Designing a nanobody against a 2Fe-2S iron-sulfur cluster-binding protein

The target, a 2Fe-2S iron-sulfur cluster-binding protein from Hyphomicrobiales: MSISSVSSRRRRSIDPDTKPFTLSLARSGAEIQVRAGQTMLAALQEGGIDIATSCCGGICGACKVGWIEGKPVHRDRILSPYERERYLMVCVAGSDAERLVLDL

The starting nanobody, numbered sequentially rather than by an antibody scheme: QVQLQESGGGLVQAGGSLRLSCAASGSVDSDWARGWYRQAPGKQRELVAVILGRYTRYADSVKGRFTISRDNAKNTVYLQMDSLRPEDTAVYYCNAALGSSPEDDYWGQGTQVTVSS

The predicted pose of the binder on its target:
């Protein structure tokens, strides 16, 4: 491992100890389970929800989604405190509640 | 284009009630998130309440006193404000948003609410 790690391997910014939780999609009515260690983005993609992505690191703004109910855990480096009242970055954010309602 | 028109603001004594209304026109429908924000002098605008479908969220400072509701047939959202306090004094703005971009956000002109002690 120490020798071949020069490649362009991206470090994911996702916290692997994220507890599981449910995404409720307010527009579509779908419910999607986010497994422990799984990102919201990955869970949404498995559920067939098309989310624009570019960097998957919480720095480009492409995965910004509105939220209604829940206790999101923000891990991005782009959104202001004001913006976080209504938005989160699904590529890196988590949840402190068992349910998080998204504007999807 | 989207137009939002607030009404129902005014002067009220502490402990009193007001109901704000926000009628929407254009492409806004039941699939849009609707909300109320407020801005007091010298403070940043803050979220008061938001509704999308059956889901709602309130600022902690207004829980139990304010209720957001919507009438989809009239394309109108309401903010019922009970047990008003002087610190609720602010310009109240309604908001409609579709999707995930701030550029898809629309705002009313604002209505003044003044709560006298």
């Amino acid at each position: 491992m120490s020798i071949s790690s020069v490649s362009s391997r991206r470090r994911r910014s996702i916290d692997p100890d994220t507890k599981p939780f449910t995404l409720s999609l307010a527009r579509s009515g779908a419910e999607i389970q986010v497994r422990a260690g799984q990102t919201m983005l990955a869970a949404l993609q498995e559920g067939g929800i098309d989310i624009a992505t570019s960097c998957c690191g919480g720095i480009c703004g492409a995965c910004k989604v509105g939220w209604i109910e829940g206790k999101p855990v923000h891990r991005d480096r782009i959104l202001s405190p004001y913006e976080r009242e209504r938005y989160l970055m699904v590529c890196v954010a988590g949840s402190d509640a068992e349910r998080l309602v998204l504007d999807l | 284009q989207v137009q939002l028109q607030e009404s129902g603001g005014g002067l009220v004594q502490a402990g009193g009630s007001l109901r704000l209304s926000c009628a929407a026109s254009g492409s806004v429908d039941s699939d849009w998130a609707r909300g109320w924000y407020r801005q007091a002098p010298g403070k940043q605008r803050e979220l008061v309440a938001v509704i999308l479908g059956r889901y709602t969220r309130y600022a902690d400072s207004v829980k139990g006193r304010f209720t957001i509701s919507r009438d989809n047939a009239k394309n109108t959202v309401y903010l019922q404000m009970d047990s008003l306090r002087p610190e609720d004094t602010a310009v109240y703005y309604c908001n409609a948003a579709l999707g995930s971009s701030p550029e898809d956000d629309y705002w009313g002109q604002g209505t003044q609410v003044t709560v006298s002690s």

None of these binders has been made or tested; all structures and binding effects are predictions.

Is this binder improved by L98S+G99Y? In its CDR3 loop, Leu98 rests against target Arg27, while Gly99 grazes target Arg27, Gly66 and Asp103. It appears not; predicted binding worsens sharply, and no reliable complex emerges. Tyrosine may not fit where glycine sat, though losing leucine could also matter.

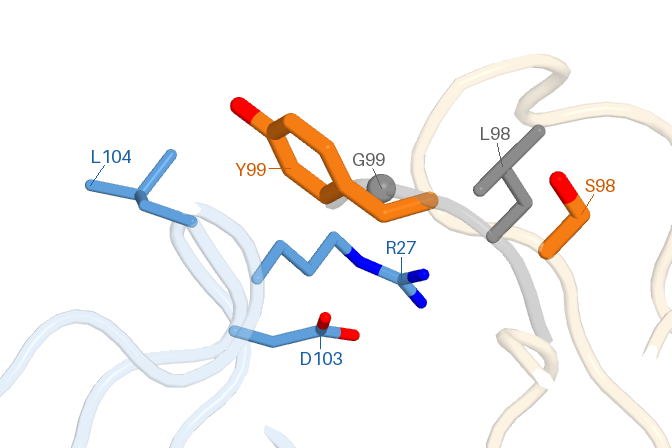
L98S+G99Y near target Arg27 and Asp103, with old side chains gray, new ones orange and target residues blue. These views use one predicted model apiece and draw its polar contacts as dashes; the text follows the consensus of the predictions, so the two can differ.

Would G99A+P102N be a gain or a loss for binding? Binder Gly99 skims the surface, and Pro102 leans on target Lys64. A large predicted loss, with no dependable pose. Both glycine and proline shape backbones, so either swap might distort CDR3.

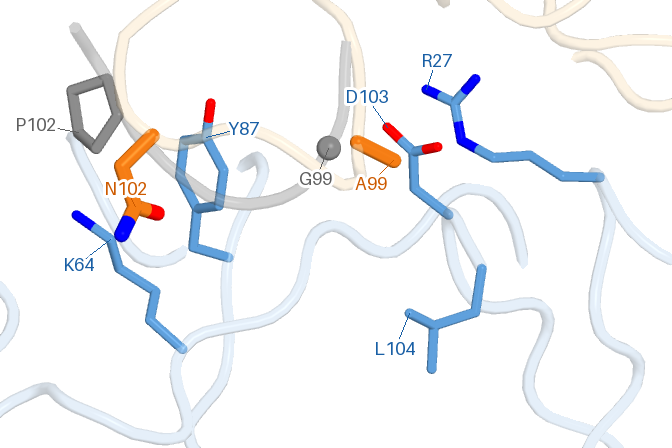
G99A+P102N laid onto the earlier pose, near target Arg27, Lys64 and Asp103.

Is Y55M+R57Y harmful or helpful? In CDR2, Tyr55 covers target Ala26, Ile68, Glu69 and Val101. Binder Arg57 lies against target Trp67 and Ile68, hydrogen-bonding to their backbones and that of Glu85. Very harmful, the prediction suggests, and the pose becomes uncertain. Tyrosine probably cannot reproduce arginine's spread of hydrogen bonds, though methionine may contribute.

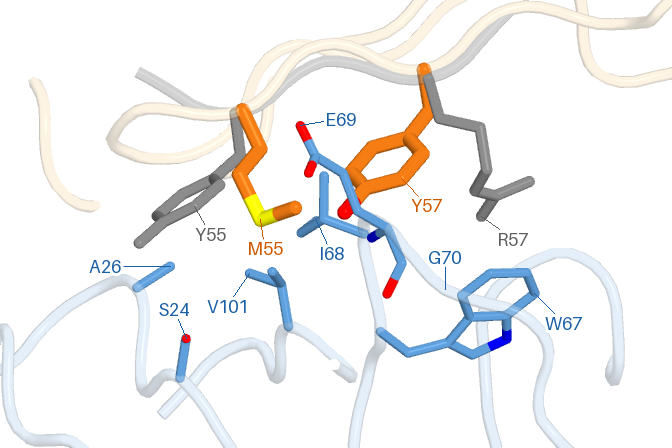
Y55M+R57Y laid onto the earlier pose, near target Trp67, Ile68 and Glu69.

Suppose someone swaps in T56I+G99S, changing the binder's lightly touching glycine and Thr56, whose backbone bonds to target Glu69. Would that be an upgrade? No, a steep predicted downgrade, without a credible docking. Isoleucine retains the backbone group needed for that bond, so suspicion leans toward replacing Gly99.

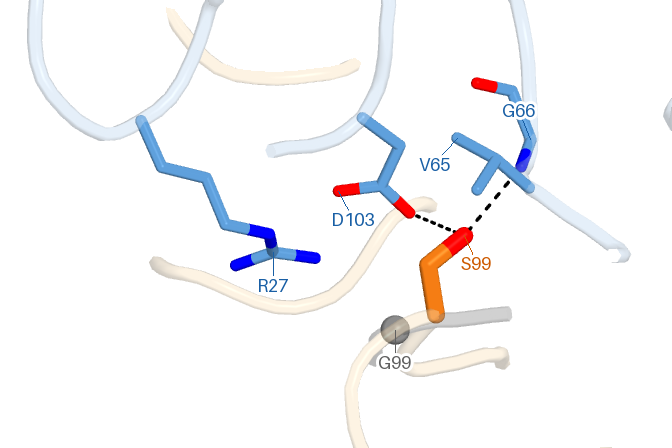
G99S beside target Arg27, Gly66 and Asp103.

Pick the right word for the V50S+G99A variant's binding: stronger or weaker? Alongside the Gly99 swap, this changes binder Val50, which nestles against target Ile68 and Arg86. Far weaker, as modelled, with no settled placement. Serine may forfeit a nonpolar contact, and even alanine may crowd position 99.

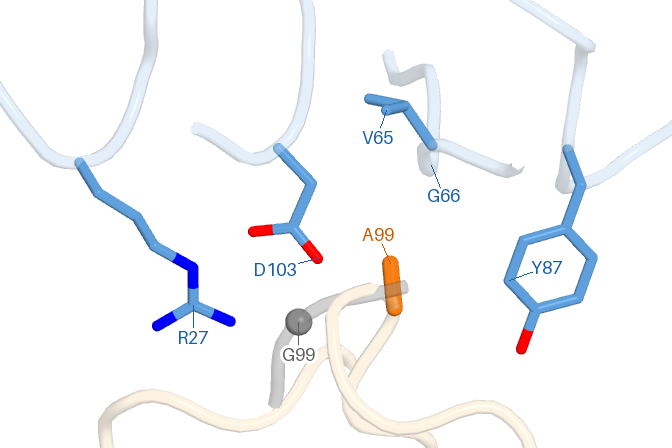
G99A beside target Val65, Gly66 and Asp103.

Which better describes L52Q+S100W: a stronger binder than the running best, or a weaker one? Binder Leu52 sits among target Ala26, Arg27, Ile68 and Asp103, and Ser100 touches target Val65. A much weaker one, by prediction, lacking a trustworthy pose. Glutamine may be too polar for its site, or tryptophan too bulky.

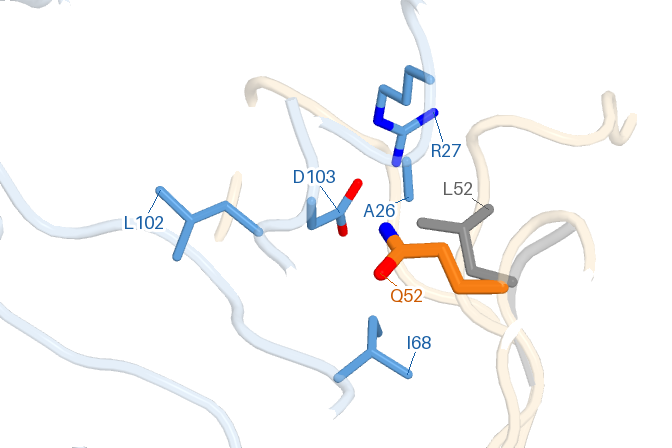
L52Q laid onto the earlier pose, near target Ala26, Arg27 and Ile68.

Is the binder improved by Y55L+S100D, replacing the ring over target Ile68 and Val101 and the serine beside target Val65? It appears not; computed binding falls steeply, and no clear arrangement survives. Branched leucine may fit poorly, or aspartate may be costly to bury.

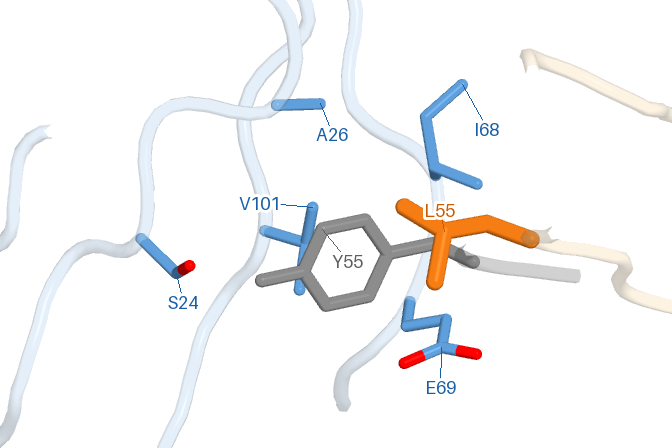
Y55L near target Ala26, Ile68 and Val101.

Would D31T+Y55S be a gain or a loss? In CDR1, Asp31 bonds through its backbone to target Arg27, while Tyr55 covers the patch around target Ile68. Neither one is predicted, and the starting design remains the running best. Thr31 keeps the backbone bond. Ser55 gives up target Ala26 and Val101 but still touches Ile68 and Glu69, and a new hydrogen bond to Glu69 may compensate.

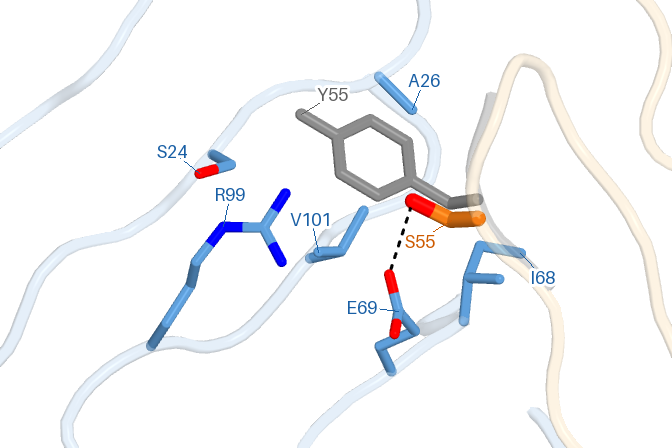
Y55S beside target Ile68 and Glu69.

Is L52K+S100P harmful or helpful? Binder Leu52 lies between target Arg27 and Ile68, and Ser100 meets target Val65. Very harmful, apparently, with no convincing modelled complex. Lysine would bring positive charge near Arg27, and proline could bend CDR3 unfavorably.

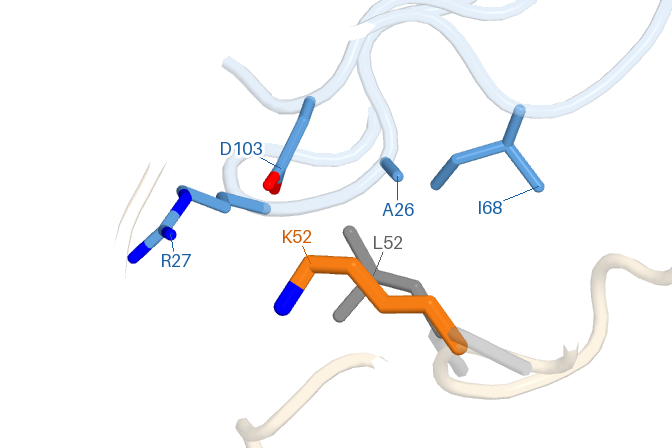
L52K among target Ala26, Arg27, Ile68 and Asp103.

Suppose someone swaps in W32Y+S100A, where binder Trp32 brushes target Arg27 and Ser100 contacts target Val65. Would that be an upgrade? No, more of a wash in the prediction, and neither swap is kept. Tyr32 remains peripheral. Ala100 leaves Val65 and just reaches target Asp103, while binder Pro102 picks up target Tyr87, perhaps an even trade.

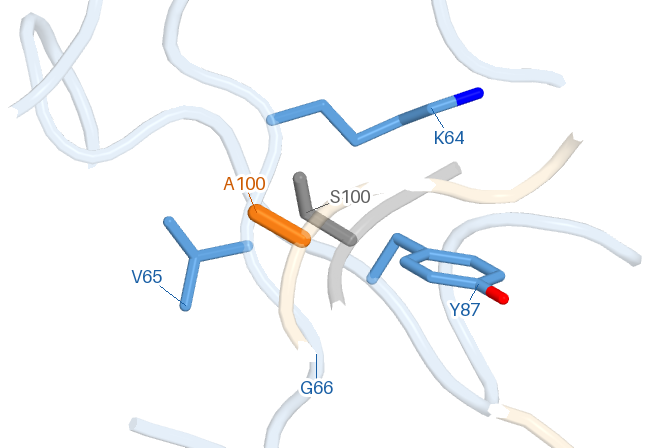
S100A near target Lys64, Val65 and Tyr87.

Is the binding of Y55F+G99F stronger or weaker? Binder Tyr55 spans target Ala26, Ile68, Glu69 and Val101, and Gly99 lies near target Gly66. Much weaker, as computed, with the pose unresolved. Every Gly99 replacement so far accompanies such a drop, suggesting a need for glycine's size or flexibility.

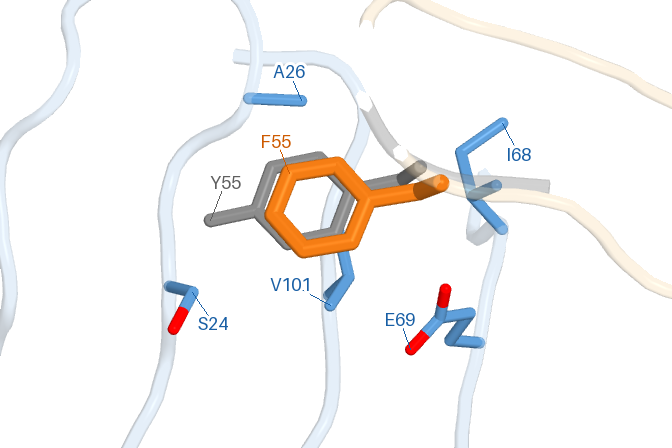
Y55F near target Ala26, Ile68 and Val101.

Which better describes Y55F+S101R: a stronger binder than the running best, or a weaker one? This changes the same tyrosine, plus binder Ser101, which has no lasting target contact. Neither; it is predicted to bind equivalently and is set aside. Phe55 preserves tyrosine's contacts, Arg101 finds no steady partner, and binder Ser100 loses target Val65. Since Phe55 is tolerated here, G99F probably caused the previous drop.

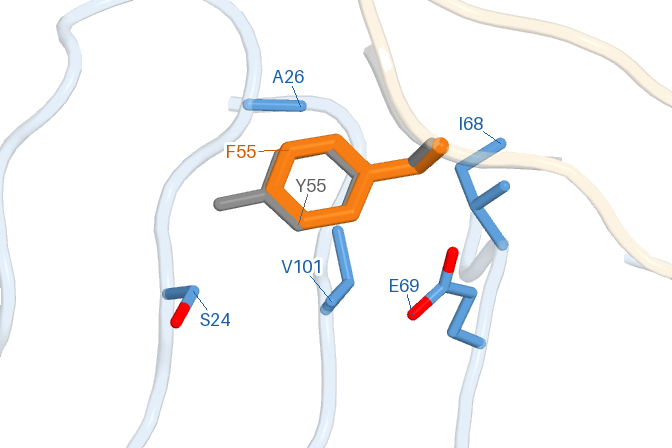
Y55F beside target Ala26, Ile68, Glu69 and Val101.

Is the binder improved by Y55H+T56N? Its Tyr55 rests on the patch around target Ile68, and Thr56 bonds through its backbone to target Glu69. It appears so; predicted binding improves, making this the running best. His55 keeps the ring's contacts and adds a hydrogen bond to Glu69, Asn56 retains the backbone bond, and binder Arg45 now meets target Tyr82. A polar ring plausibly suits this partly greasy, partly acidic patch, though the swaps' effects cannot be separated.

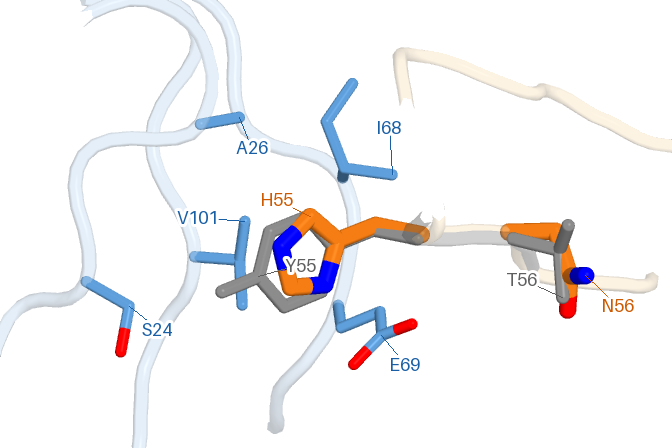
Y55H+T56N near target Ile68, Glu69 and Val101.

Would L98Y+D105N be a gain or a loss? Binder Leu98 presses against target Arg27, and Asp105 hydrogen-bonds to target Tyr87. A predicted gain, and both swaps join the running best. Tyr98 stays against Arg27, which binder Asp31 now also rests on, while Asn105 only grazes Tyr87. Aromatic rings pair well with arginine, which may outweigh the lost bond, but neither swap is tried alone.

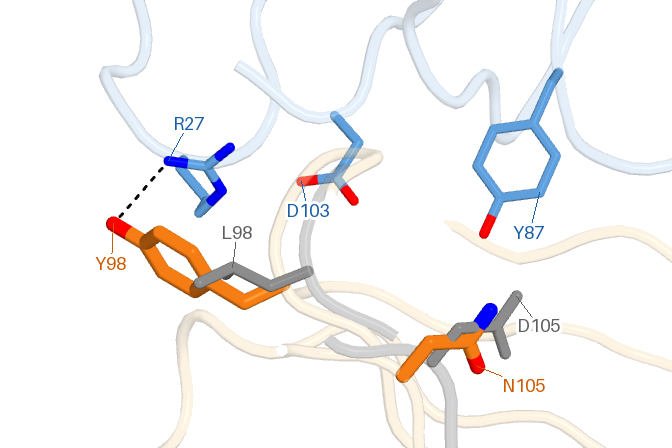
L98Y+D105N near target Arg27 and Tyr87.

Is D31Y+H55L harmful or helpful? Binder Asp31 touches target Arg27, and His55 covers the Ile68 patch while bonding to target Glu69. Severely harmful, the prediction indicates, leaving no reliable pose. Leucine cannot form that bond, and tyrosine removes a negative charge near Arg27; either might matter.

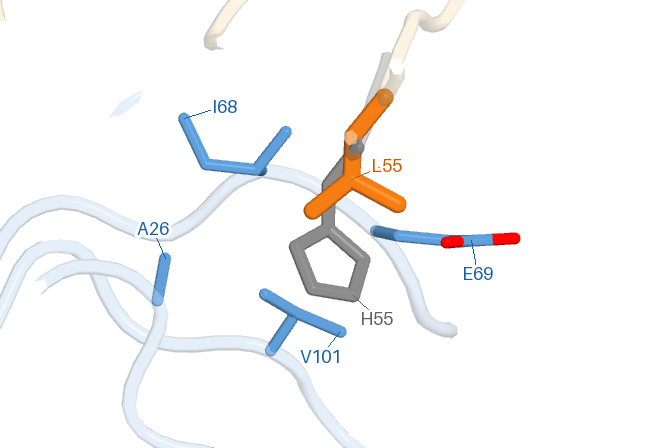
H55L near target Ala26, Ile68 and Glu69.

Suppose someone swaps in L52F+Y98D, changing binder Leu52, between target Arg27 and Ile68, and Tyr98, against Arg27. Would that be an upgrade? No, a major predicted downgrade, with docking uncertain. Phenylalanine may overfill leucine's space, and aspartate, despite complementing arginine's charge, lacks tyrosine's broad face.

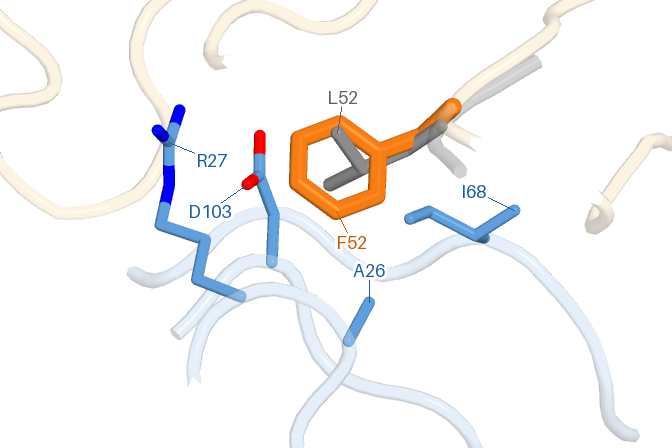
L52F among target Ala26, Arg27, Ile68 and Asp103.

Pick the right word for the binding of A97E+S100V: stronger or weaker? Binder Ala97 skims target Arg86, Tyr87 and Asp103. In the running best, Ser100 touches target Lys64 and Tyr87 and bonds to the Lys64 backbone. Stronger, as predicted, and both swaps are kept. Glu97 forms a salt bridge with Arg86 and both rests on and hydrogen-bonds to Tyr87. Val100 gives up serine's bond but fits against target Lys64, Val65 and Tyr87. Together these likely outweigh a new closeness between binder Arg57 and the similarly charged Arg86.

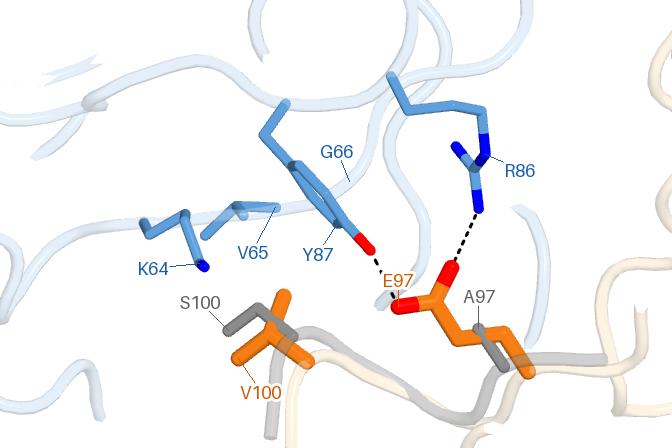
A97E+S100V near target Lys64, Val65, Arg86 and Tyr87.

The best design overall carries Y55H+T56N+A97E+L98Y+S100V+D105N and is predicted to bind far better than the start: QVQLQESGGGLVQAGGSLRLSCAASGSVDSDWARGWYRQAPGKQRELVAVILGRHNRYADSVKGRFTISRDNAKNTVYLQMDSLRPEDTAVYYCNAEYGVSPEDNYWGQGTQVTVSS

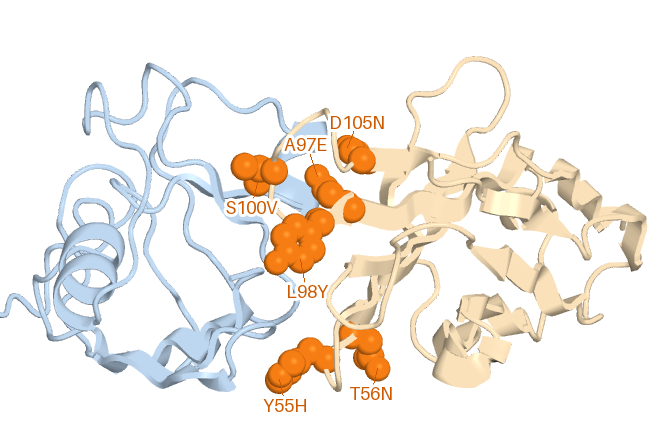
The final complex, target pale blue and binder pale orange, with side chains that differ from the start as orange spheres.

What does this target want? Since swaps come in pairs, individual preferences are inferences. Around target Ile68 and Glu69, the predictions favor nonpolar Val50 and Leu52, a hydrogen-bonding ring such as His55, a backbone bond from position 56, and Arg57 reaching the target's backbone. Binder Leu47 holds against target Glu85 and Arg86. In CDR3, they favor acidic Glu97 facing target Arg86 and Tyr87, aromatic Tyr98 touching and hydrogen-bonding to target Arg27, and compact, nonpolar Val100 against target Val65.

The predictions argue most consistently against replacing binder Gly99, whose backbone bonds to target Asp103 in the final model. They also caution against replacing Leu52 or Arg57, and against leucine or methionine at 55, small polar residues at 98, and tryptophan, aspartate or proline at 100.